Client: The target is a DUF4468 domain-containing protein from Flavobacteriaceae, possibly just one domain of it.

Target sequence: MNRILINILLILTFGLFQNTSAQESESKVGKVKVVKYRDTNDKLTESTTDKTLEYLNKRKHNILITNKKDTTLLKTDSLGIFKIPNKYFSYCSITVNPKTKNLREEFLFIEGLGEKDSLEFKIYDYHFSIKIDSTKAPEFYNKFNTKKAEQDFFAGNKRYLLGNGIEYSKNFIEQLELKSKEYQFEIEYPEKMYGTLVENRILYRYNERMKELLGIKNWW

Starting minibinder: MTDEEIEREIEKLFEKAAKESKNPNDLLFMTKIISHFAQEIERAPPEEKEKILKEAQRKVEKLLKMDD

Predicted complex (target, then binder):
Amino acid sequence: MNRILINILLILTFGLFQNTSAQESESKVGKVKVVKYRDTNDKLTESTTDKTLEYLNKRKHNILITNKKDTTLLKTDSLGIFKIPNKYFSYCSITVNPKTKNLREEFLFIEGLGEKDSLEFKIYDYHFSIKIDSTKAPEFYNKFNTKKAEQDFFAGNKRYLLGNGIEYSKNFIEQLELKSKEYQFEIEYPEKMYGTLVENRILYRYNERMKELLGIKNWW
Amino acid sequence: MTDEEIEREIEKLFEKAAKESKNPNDLLFMTKIISHFAQEIERAPPEEKEKILKEAQRKVEKLLKMDD
């Protein structure tokens, strides 16, 4: 009896200790800190006020974590901290503030996250990339910017735009067609698209705005 | 390499991802990866752009073949 009881107590003690250790090591953390774009003499960039910067640091930032199988959307806490699920420890990509107005996305691809304790993301309040696209492809930008996506949605023209000259996999198209029926949108190819990098970025932002309006949050 | 040649090689990476991705989530992941390399190349000194492009090509090929 005493040896059996002692063994049971030892097993329970080890179990409690292991649970505590596993809980402390089960997640990795990321931290987001928003800073001003330091080169304020750039004519394309306005300086952010200290009050706006304080707001940006206190707000909950959206975090998109992806690998080939999974996509998770998280929010930072009031300290800018988020926890990374263990299914992403082998590899993942992390995007901070995807498609946030006036904020540039920050991106990291990482392999072997389980070997690191924490990640830090420094975000500049720079939104320069949208301005470049409008000057490099003005006609295409005018047809497919995010404001046009809003206008199209509210006019009943709900659509997802595929790049011309791209051969998509059959499985991708089948999954997209299922979502099209579920969320009631059309799949279209833009007219007069050359397939440039700028055009693809414009379409990407159009599609993400349309998906947001349709209420699609955890798809892709 | 010229900037135009580098841009065309990046466009080939997007075309390859669209053709070889297994599902929409896979394509989303690959698109984010390629877009990141494109931004890194854009910011890089001219003498380093080709090196980063070759790393991008290698990484994309590896990730597309992963059966995860």

Where does the binder sit?

Consultant: Its second and third helices lie against target strands carrying T66, Y91, F107 and F109, and the loop around K68. All structures and binding outcomes here are computed, not measured. Each variant is compared with the reference, the best design so far, and mutations always name binder residues.

Client: E11 has no steady target contact, and N23 grazes target K68. Which way does predicted affinity move with E11→H/N23→M?

Consultant: Downward. No reliable pose emerges, and those sparse contacts don't explain why.

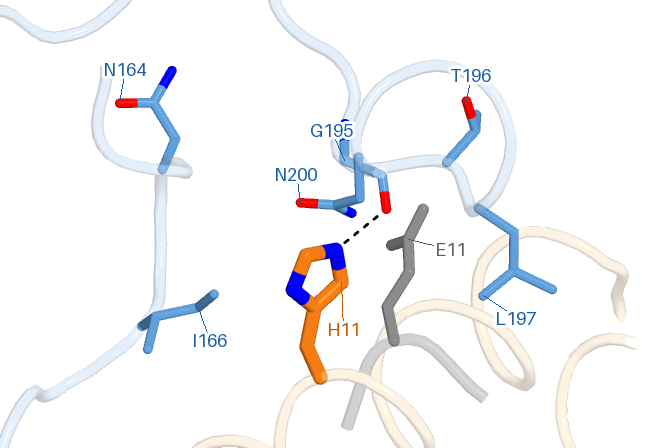
E11→H with target N164, I166 and L197, showing the old side chain gray, the new one orange and target residues blue. These views use one predicted model apiece and draw its polar contacts as dashes; the text goes by what most predictions agree on, which may be fewer bonds.

Client: L28, in helix 2, just brushes target T66 and T71. What does L28→V do to predicted affinity?

Consultant: Reduces it, leaving the binder's placement uncertain. Valine is shorter and less suited to helices, and either could matter.

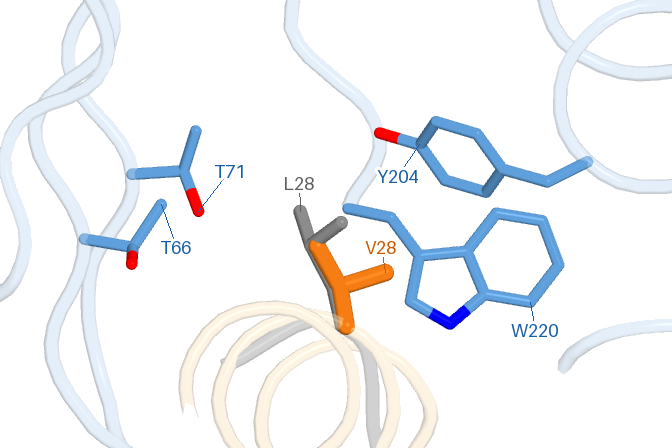
L28→V with target T66 and T71.

Client: R43 sits near the like-charged target R104, while M66 rests against target K68 and Y91. What does R43→F/M66→Q do?

Consultant: It lowers predicted affinity, with no dependable pose. Losing methionine's hydrophobic packing may outweigh any relief from repulsion, but neither mutation is isolated.

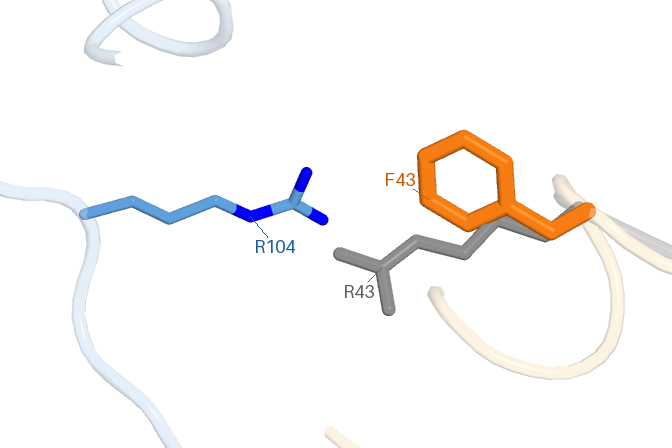
R43→F with target R104.

Client: K62, in helix 3, forms a salt bridge with target E111. Which direction does affinity take with K62→R/M66→Q?

Consultant: Downward in the prediction, and the pose is unresolved. Arginine keeps the charge, so suspicion falls on the recurring M66→Q, without proof.

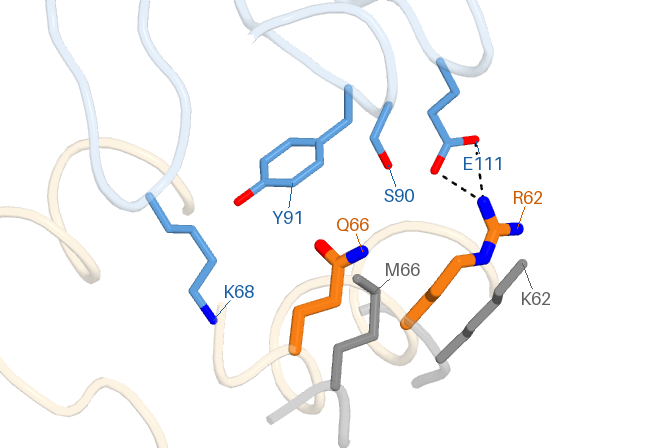
K62→R/M66→Q with target K68, Y91 and E111.

Client: In helix 2, K32 pairs with target E105, and both K32 and H36 touch target F107. What does K32→G/H36→Y do?

Consultant: It raises predicted affinity greatly and becomes the reference. The binder shifts: G32 skims target S93 and F107, while Y36 spans target F107, L108 and F109. Binder S35 and Q39 now meet F107, with Q39 hydrogen-bonding to its backbone, although D26 loses its packing against target K68 and K62 loses its salt bridge. Removing lysine's bulk may let the helix settle against the strand, and tyrosine offers a broader ring, but this pair alone can't apportion credit.

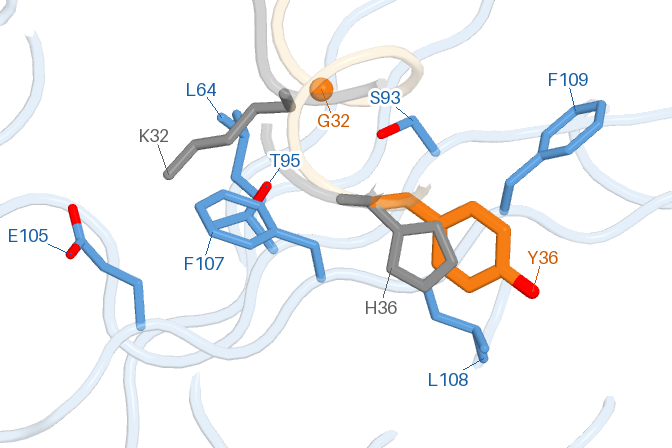
K32→G/H36→Y with target S93, E105, F107, L108 and F109.

Client: Y36 covers those three hydrophobic residues, and E42 forms a salt bridge with target R104. What does Y36→E/E42→D do to affinity?

Consultant: Lowers it sharply in the prediction, with no trustworthy pose. A carboxylate probably suits that oily patch poorly, and the shorter aspartate may struggle to reach R104.

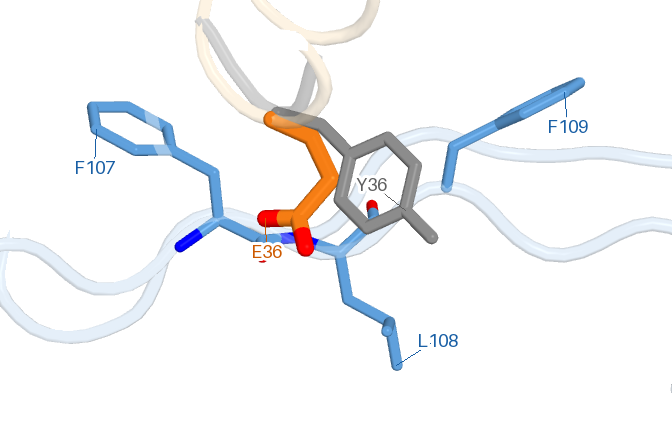
Y36→E with target F107, L108 and F109.

Client: F29, in helix 2, nestles among target T66, N67, K68, Y91, C92 and S93. Where does predicted affinity go with F29→S?

Consultant: Far downward, and the binder has no clear placement. Small, polar serine presumably leaves empty the space that the ring fills.

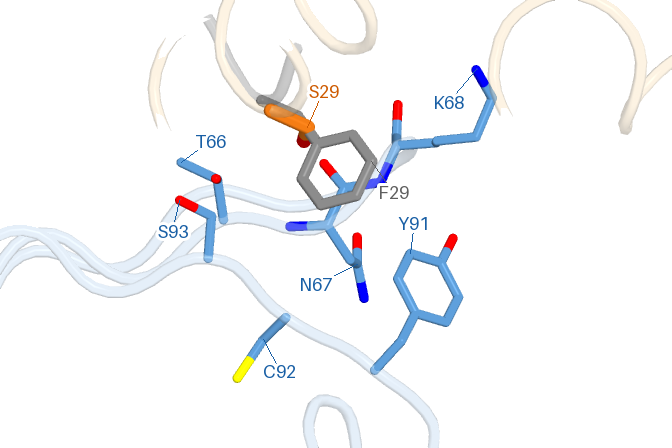
F29→S with target T66, K68, Y91 and S93.

Client: L63, in helix 3, makes a backbone hydrogen bond to target K68. What does L63→Y do to predicted affinity?

Consultant: Raises it, so this becomes the reference. Y63 keeps that bond, lies against target Y91, F109 and E111, and hydrogen-bonds to E111. The pose shifts, bringing binder F37 onto F109 and restoring K62's salt bridge. Tyrosine seems to suit this mixed surface, offering a ring to the aromatics and a hydroxyl to the acid.

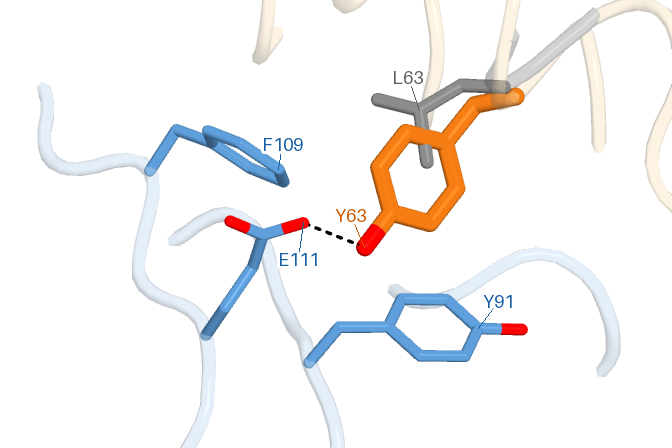
L63→Y with target Y91, F109 and E111.

Client: L28 now contacts target T13, L64, T66 and T71, and F29 reaches target F109 alongside its other neighbors. What does L28→Q/F29→Y do?

Consultant: It lowers predicted affinity. In a shifted pose, Y29 keeps the same partners, while Q28 loses T13 and T71. That suggests a cost to replacing hydrophobic leucine, though tyrosine's added hydroxyl could also contribute.

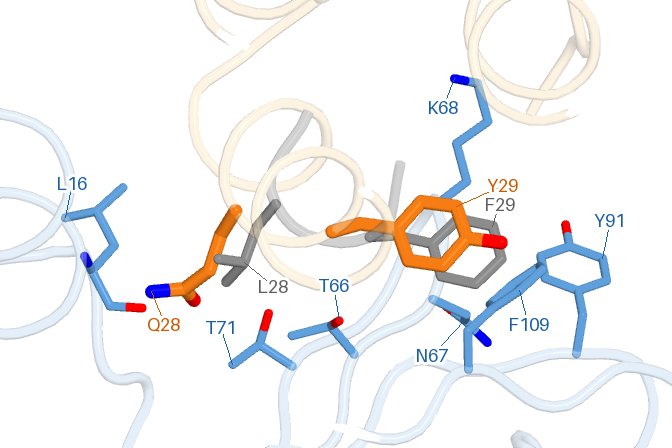
L28→Q/F29→Y with target T66, K68, T71, Y91 and F109.

Client: E7, in helix 1, has no lasting target contact. Which way does predicted affinity move with E7→L?

Consultant: It stays about where it is. The pose shifts, but leucine finds no steady partner either, which probably explains the indifference.

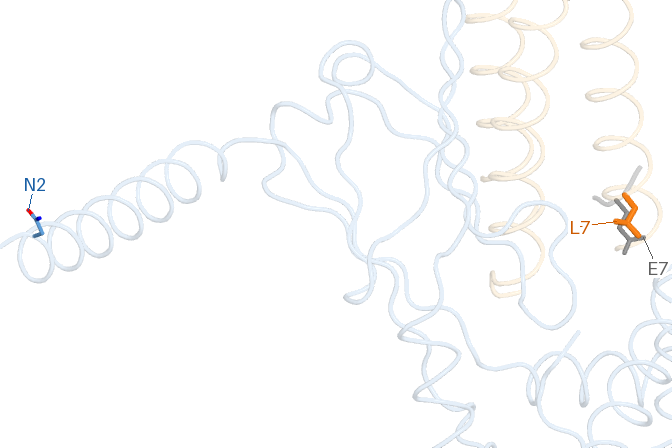
E7→L with target N2.

Client: L28 sits against the target patch around L64 and T66, and Y36 against F107 through F109. What does L28→G/Y36→I do?

Consultant: It greatly reduces predicted affinity, leaving no reliable pose. Glycine removes a packing side chain and may loosen the helix, while branched isoleucine may replace a flat ring poorly. Either could dominate.

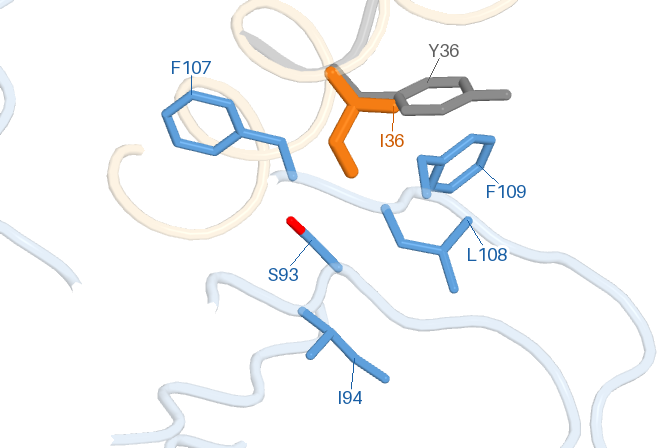
Y36→I with target F107, L108 and F109.

Client: F14, in helix 1, touches target L9. What does F14→L do to predicted affinity?

Consultant: Nothing meaningful. The binder shifts and L14 has no steady contact, so the touch on L9 looks dispensable.

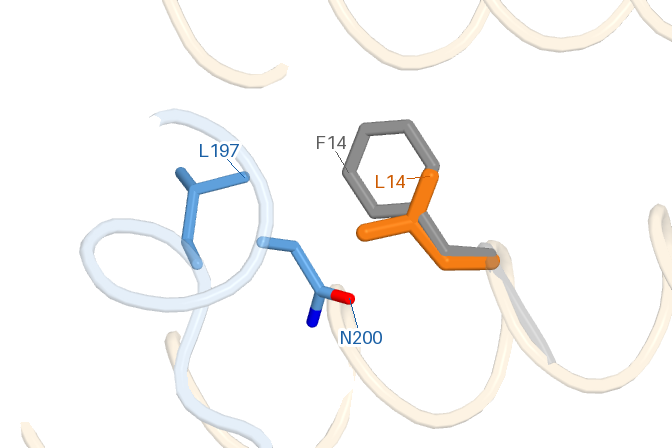
F14→L with target L197 and N200.

Client: D68, the binder's last residue, leans on target K69 and makes a backbone hydrogen bond to it. Where does predicted affinity go with D68→Q?

Consultant: Nowhere much. Q68 lacks that bond but touches target K68 and K69. The side chain's negative charge seems unnecessary, even beside lysines.

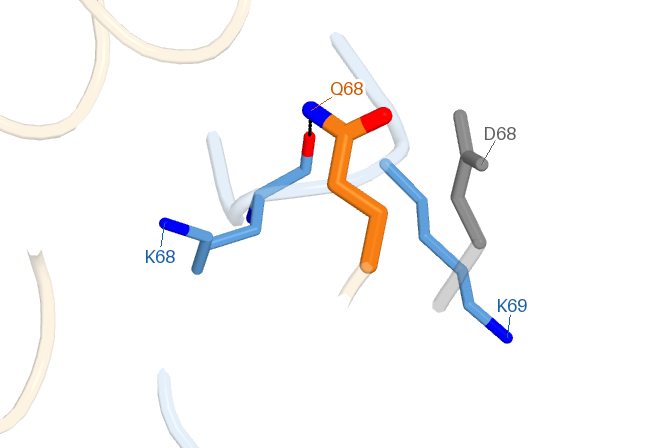
D68→Q with target K68 and K69.

Client: Back at F14, which contacts target L9, what does F14→W do to predicted affinity?

Consultant: Leaves it essentially alone. Tryptophan makes no lasting contact, again suggesting a peripheral position.

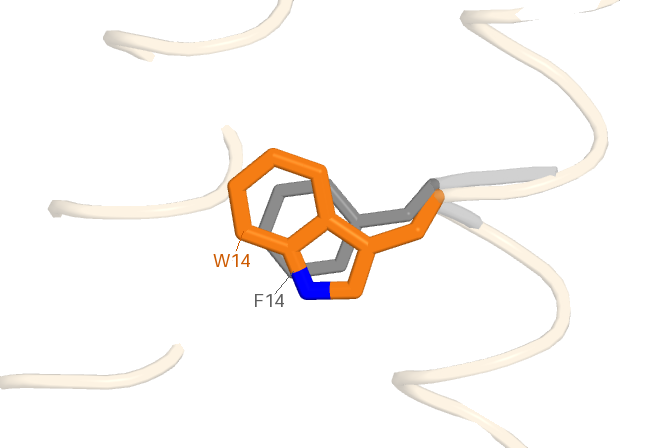
F14→W, with no target residue near enough to draw.

Client: Y36 lies across target F107, L108 and F109. What does the reversal Y36→H do?

Consultant: Predicted affinity holds roughly steady. Histidine keeps all three partners and hydrogen-bonds to the backbone of F107 and F109. This suggests that K32→G supplies much of the earlier gain, though Y63 is now present too.

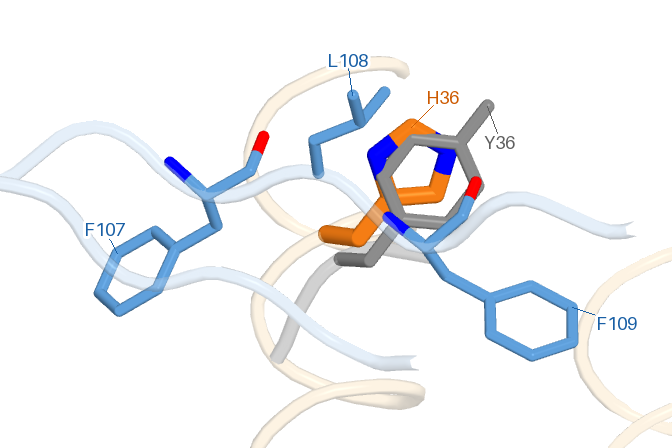
Y36→H with target F107, L108 and F109.

Client: And on that same patch, which way does predicted affinity move with Y36→F?

Consultant: It stays about level. F36 covers the same residues, while binder E15 gains a hydrogen bond to target N2 and binder L27 meets target L9. The ring apparently matters more than the hydroxyl.

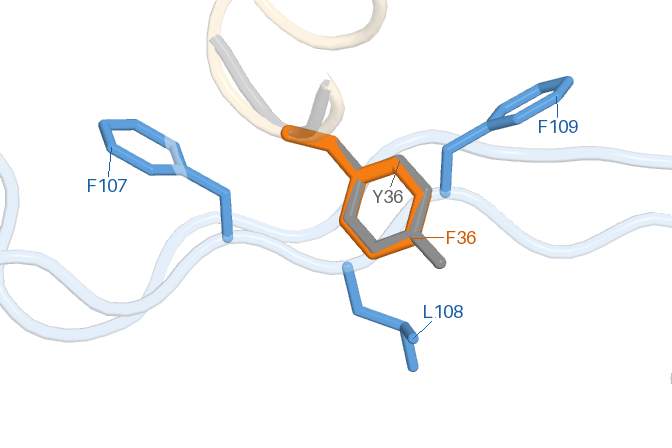
Y36→F with target F107, L108 and F109.

Client: M66, in the binder's tail, contacts target K68 and Y91, with a backbone hydrogen bond to K68. What does M66→W do to predicted affinity?

Consultant: Nothing appreciable. W66 retains only the packing against K68. Binder D26 also settles against K68, and binder D68 touches and hydrogen-bonds to Y91, perhaps compensating.

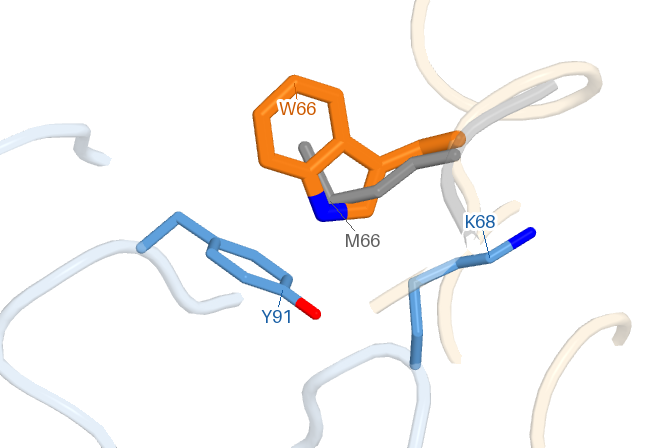
M66→W with target K68 and Y91.

Client: Which design ranks best overall?

Consultant: The one carrying K32→G/H36→Y/L63→Y. Its predicted binding is far better than the starting design's, and its interface is modelled with confidence.

Final sequence: MTDEEIEREIEKLFEKAAKESKNPNDLLFMTGIISYFAQEIERAPPEEKEKILKEAQRKVEKYLKMDD

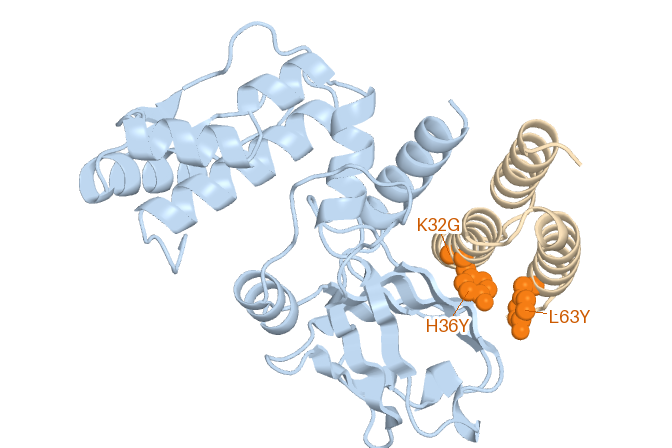
The whole final complex, with the target pale blue, the binder pale orange and side chains that differ from the start as orange spheres.

Client: So what does this target want from a binder?

Consultant: The predictions favor hydrophobic and aromatic packing from helix 2: phenylalanine at 29 between target T66, K68 and Y91, leucine at 28 beside target L64 and T66, and a flat ring at 36 over target F107 through F109. Tyrosine, histidine and phenylalanine serve about equally there, alongside glycine at 32, which probably makes room. On helix 3, they favor tyrosine at 63, reaching target Y91, F109 and E111.

Hydrogen bonds from binder N25 and Q39, and salt bridges from K59 and K62 to target E111, surround this core, though their individual worth is untested. Binder positions 7, 14 and 68 tolerate the substitutions tried, and 66 accepts tryptophan.

The predictions argue against shrinking 28 or 29. Less certainly, because the evidence comes from paired mutations, they disfavor glutamine at 28 or 66, lysine at 32, and glutamate or isoleucine at 36.